A methionine, set between two prolines in a loop of arsenate reductase from Methanomicrobiales, was the centerpiece of this site. All structures and binding outcomes here came from computation, and none was measured.

The target sequence: MKQKVLFIGTNNAARTQMAEGYLRARYGDRYEACSAGIAPTALDPLAARMMGEIGVDISKQRAKDLALFDGKEMDYVVVLCAGGVCPMFPWAKETIHVDFPDPGRATGTPDKVMAAYRRSRDAVTAWLDGRFGVK

The starting binder, an 89-residue miniprotein: GLSLTEIFQKLLDLMEKLYKEGVISKKSIRKGNEVFKEYVKNTSEETGEKAGEHFEKVKEDRSGPDSKLKEEFDEAVEEYNEEFRRENQ

Computed backbone of the complex, before any changes:
């Protein structure tokens, strides 16, 4: 039986979408990945582009309201709060708080913004490999 | 000391623990997340004040057993209110 993993963030636009897509693509035989935000917006096209660079297609993923998951028990809840406030979700067997850089706050040239997205992607994927990829 | 945002997060963390201990209800969690959502969408004096009102309401809830966790929550509510006034002067 696959273990359920919910990634929670603010907007469910970039970091949580990258995490959902990566876990599903690389470890979907063991994990059922989903993601949500307390104030959902839309899938960030730069996040989708950066995941495409490593062979993971997240273009069909959608920003989802955290309220859709109220009362649904998860094996793991991963809360992505980069220096901000995190919503409550008590329906988890284990809650993990993780602080990844928010690429949406990057400013400057297009190259600097893209580098911020790649750094965020690389941090997310490396953490997932270490936490969920072993065995 | 802690910033207003840090105290806000401390209060949410404590509410989650209080729920798991049976001290506060699922309704309090849902209402707290609604308050958080409005605060995140538009951080302002108005949304900060509404958050404080919710925390005071949870502080007044004495339906569960006495606990150090509830005492810690009540103290954090006072800390939130003090910092809120300081930042909005």
């Amino acid at each position: 039986m696959k273990q359920k993993v919910l990634f929670i963030g603010t907007n469910n636009a970039a970091r949580t979408q990258m995490a959902e897509g990566y876990l599903r693509a690389r470890y979907g035989d063991r994990y059922e990945a989903c993601s949500a935000g307390i104030a959902p917006t839309a899938l960030d096209p730069l996040a989708a582009r950066m995941m495409g660079e490593i062979g993971v297609d997240i273009s069909k993923q959608r920003a989802k309201d955290l309220a859709l998951f109220d009362g649904k028990e998860m094996d793991y809840v991963v809360v992505l709060c980069a220096g901000g406030v995190c919503p409550m979700f008590p329906w988890a067997k284990e809650t993990i708080h993780v602080d990844f850089p928010d690429p949406g706050r990057a400013t400057g040239t297009p190259d600097k913004v893209m580098a911020a997205y790649r750094r965020s992607r690389d941090a997310v994927t490396a953490w997932l490999d270490g936490r969920f990829g072993v065995k | 000391g802690l910033s207003l945002t840090e105290i806000f997060q401390k209060l949410l963390d404590l509410m989650e623990k209080l729920y798991k201990e049976g001290v506060i209800s699922k309704k309090s969690i849902r209402k707290g997340n609604e308050v958080f959502k409005e605060y995140v969408k538009n951080t302002s004096e108005e949304t900060g004040e509404k958050a404080g009102e919710h925390f005071e309401k949870v502080k007044e809830d004495r339906s569960g057993p006495d606990s150090k966790l509830k005492e810690e929550f009540d103290e954090a509510v006072e800390e939130y209110n003090e910092e809120f006034r300081r930042e909005n002067q």

That methionine was the target's Met88, in a largely nonpolar stretch from Val85 to Trp91. The binder's first two helices lay against this loop, and the second also reached the target's Ile38, Asp65 and Asp70. Each trial mutated the working design, the best binder so far.

In the first trial, Lys20→Ile/Asn33→Gly/Phe36→Met/Lys41→Glu appeared to compromise predicted binding severely, leaving no reliable pose. Binder Asn33 had hydrogen-bonded to the target's Met88 backbone, and Phe36 had covered Ile38 and Val85 through Pro87. Lys20 had rested on Pro90, while Lys41 grazed Ala39. No single mutation could be blamed.

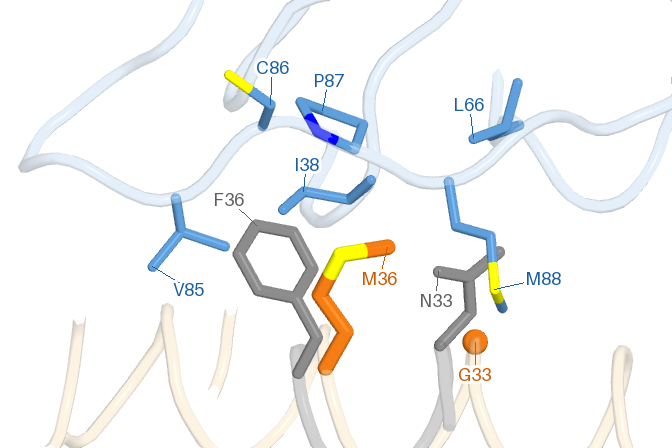
Phe36→Met and Asn33→Gly near target Ile38 and Val85 through Met88, with old side chains gray, new ones orange and target residues blue. These views use one predicted model apiece and draw its polar contacts as dashes; the text follows the consensus of the predictions, so the two can differ.

Lys37→Pro, put simply, made the modelled binder stick about as well as before. This second-helix position kept its contact with target Ile38 but lost its salt bridge to Asp65, suggesting that the charge pair was dispensable.

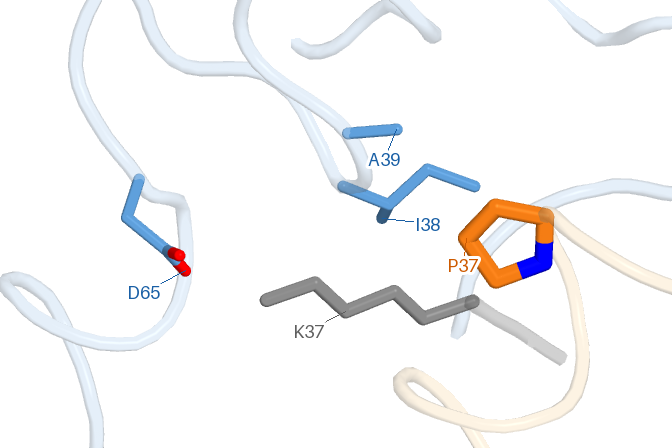
Lys37→Pro beside target Ile38, Ala39 and Asp65.

With Thr5→Ser/Ile29→Val/Asn33→Ser/Lys37→Ser, the predicted complex weakened drastically and had no trustworthy pose. Every side chain shrank, including Ile29, which had spanned target Met88, Pro90 and Trp91. Lost packing there, or loss of Asn33's hydrogen bond, could have contributed.

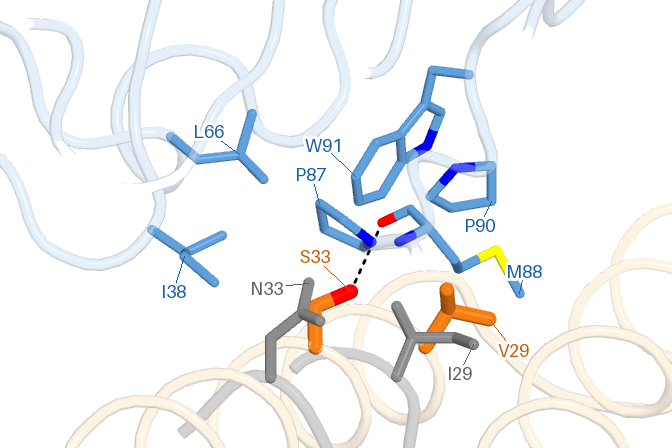
Ile29→Val and Asn33→Ser near target Ile38, Met88, Pro90 and Trp91.

The binder carrying Tyr39→Glu showed a gain in predicted affinity over the working design, and replaced it. Neither side chain at this second-helix position touched the target steadily, and binder Glu16 lost its contact with Pro90. The contacts did not explain the gain.

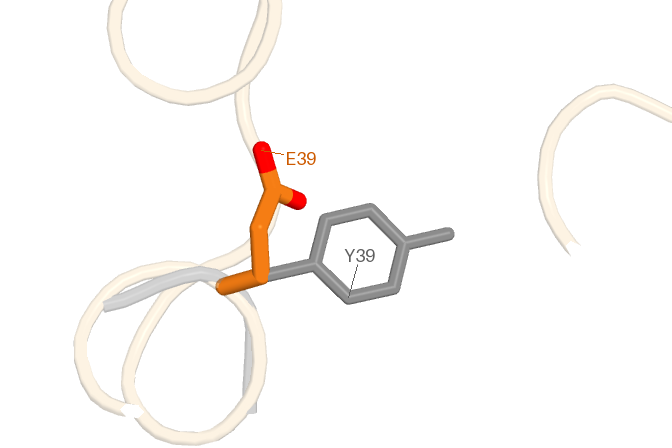
Tyr39→Glu, with no target residue close enough to draw.

Asn33→Met appeared, in the model, to damage binding badly, and no dependable pose emerged. Asparagine had nestled against target Ile38 and Met88 while hydrogen-bonding to the latter's backbone. Methionine offered bulk without an amide, so this position probably needed a polar group of the right reach.

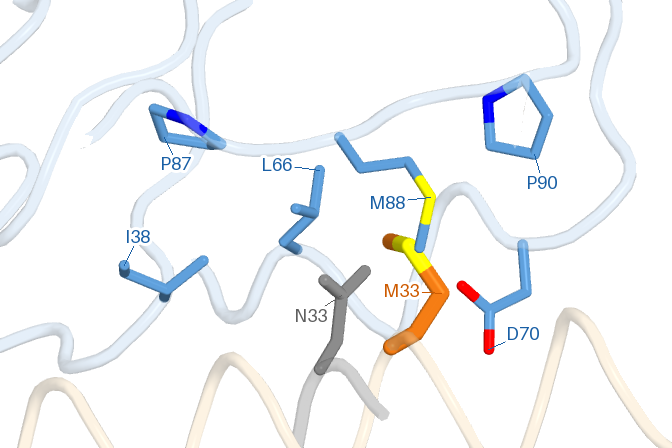
Asn33→Met near target Ile38, Pro87 and Met88.

Thr5→Ser/Gln9→Leu/Leu12→Ile/Tyr19→Asn made the binder stick far less tightly in the prediction, without a convincing pose. Along the first helix, Gln9 had hydrogen-bonded to the target's Cys86 backbone, Leu12 had leaned on Met88, and Tyr19 had met Pro90 and Trp91. Their separate roles remained unresolved.

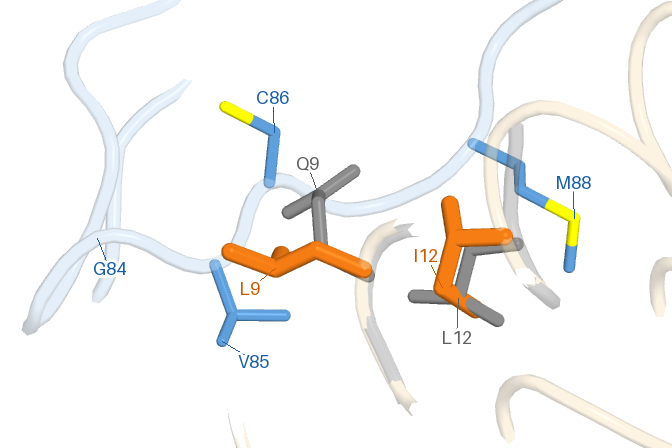
Gln9→Leu and Leu12→Ile, superimposed on the earlier pose, near target Val85, Cys86 and Met88.

Owing to Tyr19→Arg alone, the computed complex weakened sharply and could not be placed reliably. Tyrosine had lain against target Pro90 and Trp91 and hydrogen-bonded to the tryptophan. Aromatic rings sit well against proline, and a flexible, charged arginine presumably could not reproduce that fit.

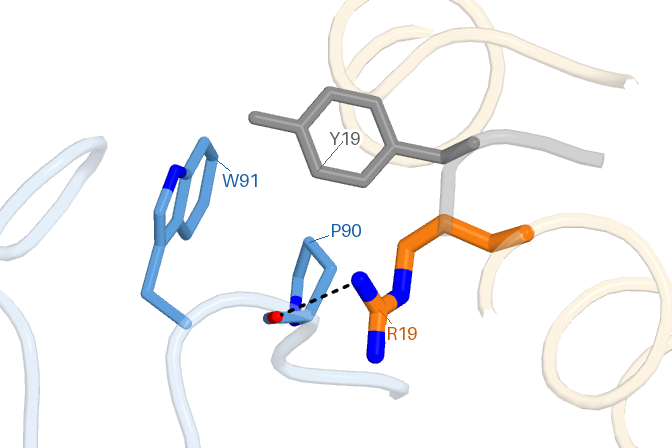
Tyr19→Arg beside target Pro90 and Trp91.

Compared with the working design, the binder carrying Thr5→Ile showed essentially unchanged predicted affinity. Threonine had only brushed target Val85, whereas isoleucine rested against it. Extra nonpolar contact at this end of the first helix seemed to add little, and threonine stayed.

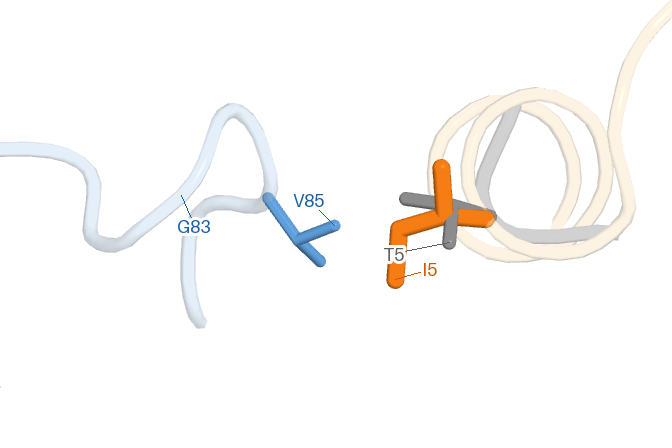
Thr5→Ile near target Gly83 and Val85.

Gln9→Glu/Glu16→Asp/Tyr19→Trp/Lys26→Pro appeared to undermine computed binding heavily, with no credible pose. Binder Glu16 had touched target Met88 and hydrogen-bonded to the Phe89 backbone, which a shorter aspartate might not reach. But the mutations also altered the partners of Cys86, Pro90 and Trp91, so the cause was uncertain.

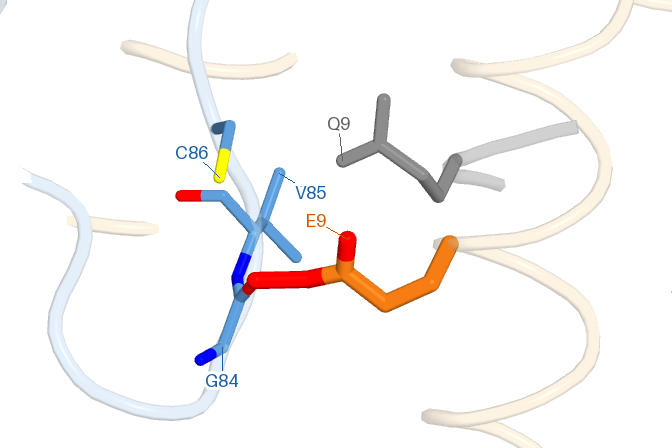
Gln9→Glu near target Gly84, Val85 and Cys86.

Phe8→Leu made the modelled binder stick less tightly. Both side chains reached from the first helix to target Val85, so the contact itself survived. The broader phenylalanine may have covered the valine better or supported the binder's own fold.

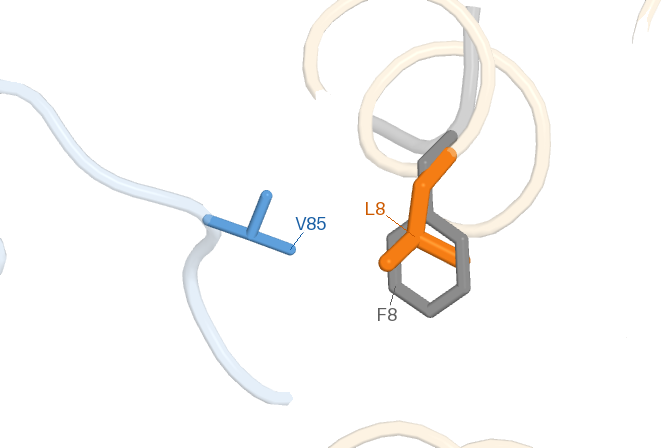
Phe8→Leu beside target Val85.

With Glu16→Asp/Lys26→Ala/Ile29→Val/Arg30→Tyr, the predicted complex became much weaker and its pose unreliable. Two side chains facing target Trp91, Lys26 and Ile29, were trimmed, Glu16 was shortened, and Arg30 gave up the charge that had paired with Asp70. Any of these could have mattered.

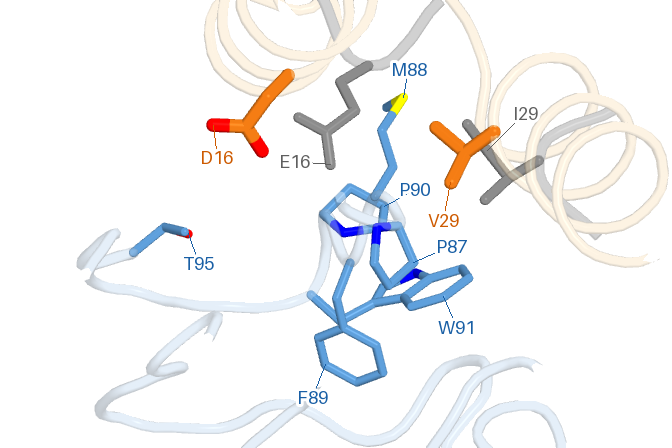
Ile29→Val and Glu16→Asp near target Met88 through Trp91.

The binder carrying Phe36→Thr gained predicted affinity and became the working design. Phenylalanine had touched target Ile38, Val85, Cys86 and Pro87, while threonine touched only Val85. Elsewhere, binder Lys41 settled onto Ala39 and Gln9 left Val85. Perhaps the smaller residue let the second helix seat more comfortably, although the contacts did not establish that.

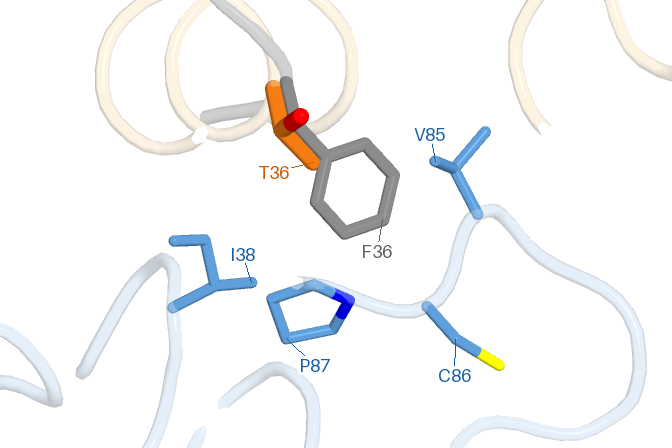
Phe36→Thr near target Ile38 and Val85 through Pro87.

Phe8→Arg/Glu16→Val/Lys26→Ser/Ile29→Glu appeared to cripple modelled binding, leaving the pose undetermined. Charges replaced the nonpolar groups facing target Val85 and the Met88, Pro90 and Trp91 patch, where shedding water would probably be costly. Valine also could not make Glu16's hydrogen bond, so the explanation may have been shared.

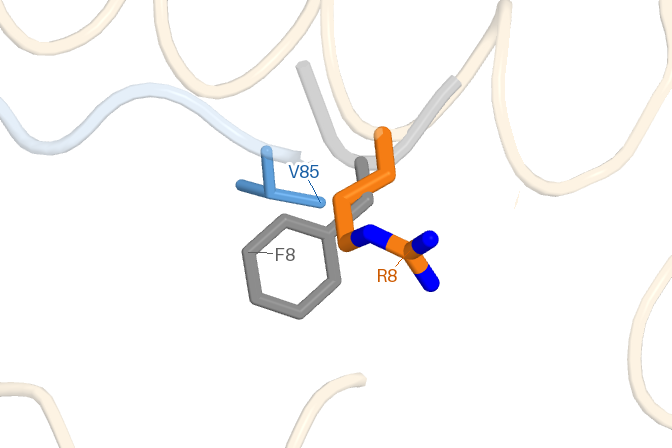
Phe8→Arg, superimposed on the earlier pose, beside target Val85.

Glu16→Lys by itself made the binder stick far less tightly in the model, and the pose shifted. Instead of meeting target Met88 and the Phe89 backbone, lysine touched Pro90 and hydrogen-bonded to the Ala92 backbone. Binder Gln9 lost Cys86, and Phe8 left Val85 for Cys86 and His97. Glutamate, able to accept a backbone hydrogen bond, had likely kept the first helix in register.

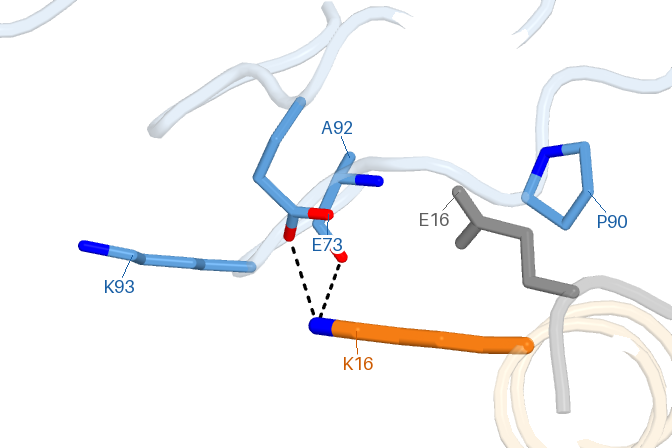
Glu16→Lys, with the designs superimposed, near target Glu73, Pro90 and Ala92.

After Lys41→Ser, the computed complex held together about as before. Serine scarcely reached target Ala39, where lysine had rested, but binder Lys37 picked up that contact, possibly compensating. The mutation was not kept.

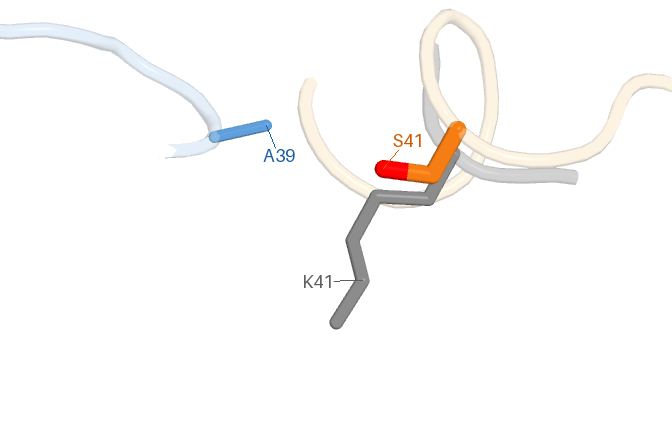
Lys41→Ser beside target Ala39.

Relative to the working design, the binder carrying His54→Asn showed no real change in predicted affinity. Neither residue at this third-helix position contacted the target consistently. Binder Lys37 gained target Ala39 and Val40 gained Thr10, without evident benefit, and histidine stayed.

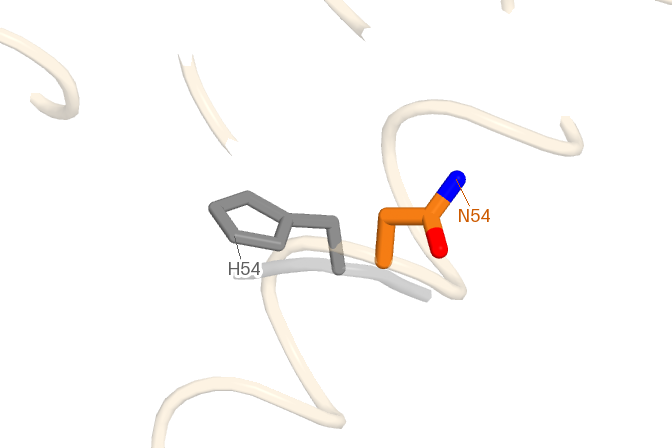
His54→Asn, with no target residue close enough to draw.

Val23→Lys/Lys26→Arg/Ser28→Asn/Gly48→Arg appeared to boost predicted binding, and all four were carried forward. Only position 26, on the second helix, steadily touched the target, with arginine lying against Asp70 and Trp91 as lysine had. Binder Thr36 also gained Pro87. Arginine's flat, positive tip might suit an aromatic ring beside an acid, but changes in the loop and helices away from the interface could equally have helped.

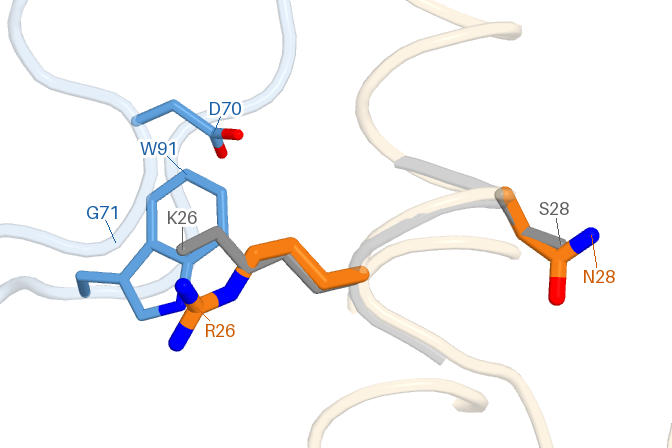
Lys26→Arg and Ser28→Asn near target Asp70, Gly71 and Trp91.

Glu16→Lys, tried on this updated design, made the modelled binder stick much less tightly. The pose shifted again, and lysine formed a salt bridge with target Glu73 and a hydrogen bond to the Ala92 backbone. The new charge pair apparently could not repay the lost bonds to the Phe89 and Cys86 backbones.

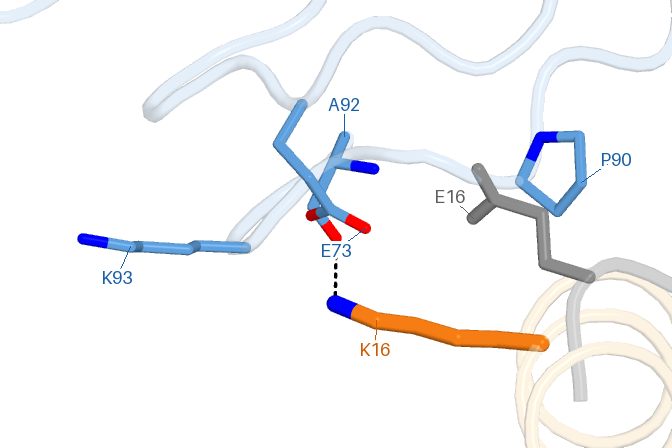
Glu16→Lys, with the designs superimposed, near target Glu73, Ala92 and Lys93.

With Gln9→Leu/Glu16→Ala/Arg26→Lys/Gly32→Ala, the predicted complex weakened greatly. Leucine touched target Val85 instead of bonding to Cys86, and Ala16 only skimmed Met88, as did position 32 before and after. Lys26 kept Trp91 but lost Asp70, which paired with binder Arg30. Losing two backbone hydrogen bonds was a plausible cause, though no mutation was isolated.

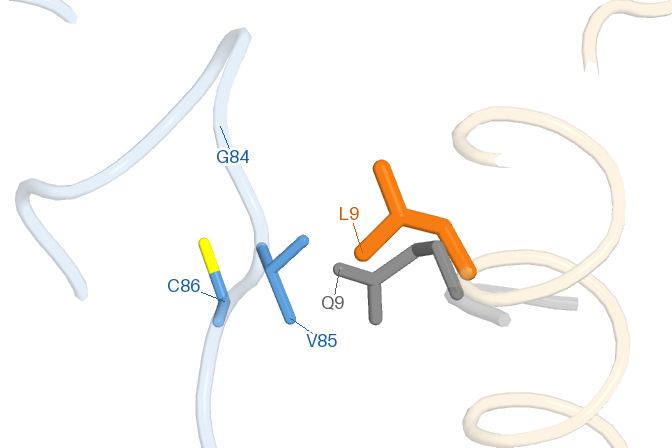
Gln9→Leu near target Gly84, Val85 and Cys86.

The best design overall therefore carried Val23→Lys/Lys26→Arg/Ser28→Asn/Phe36→Thr/Tyr39→Glu/Gly48→Arg. It was predicted to bind far better than the starting binder, with a confidently modelled interface.

Its sequence: GLSLTEIFQKLLDLMEKLYKEGKISRKNIRKGNEVTKEEVKNTSEETREKAGEHFEKVKEDRSGPDSKLKEEFDEAVEEYNEEFRRENQ

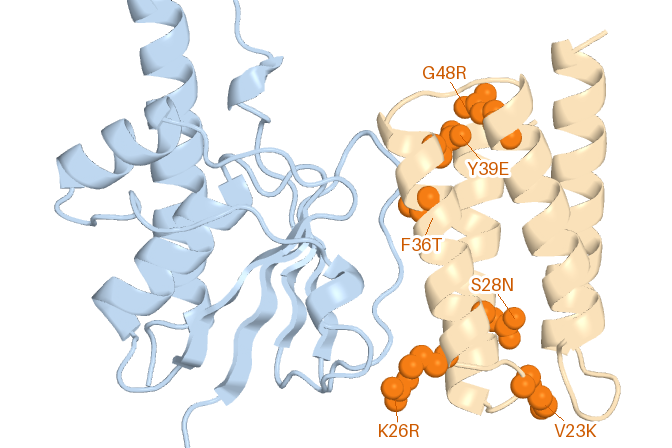
The final complex, with the target pale blue, the binder pale orange and side chains that differ from the start as orange spheres.

So what did this target want? The predictions favored nonpolar cover for its Val85 to Trp91 loop, pinned by hydrogen bonds to the backbone. Binder Glu16 bonded to Phe89 and Asn33 to Met88, and single substitutions supported keeping both. Gln9 bonded to Cys86, but was only ever changed alongside other residues.

Around those anchors, the predictions favored aromatic Phe8 on Val85 and Tyr19 on Pro90 and Trp91. Leu12, Met15 and Ile29 supplied nonpolar contact with Met88, and Arg26 met Asp70 and Trp91, though none was tested alone. Threonine was preferred to phenylalanine at binder position 36, and glutamate to tyrosine at 39, while positions 5, 37, 41 and 54 tolerated the single changes tried.

The changes to avoid, by these predictions, were lysine at 16, arginine at 19, methionine at 33 and, less severely, leucine at 8. A new salt bridge or an extra peripheral contact was no guarantee of better predicted binding.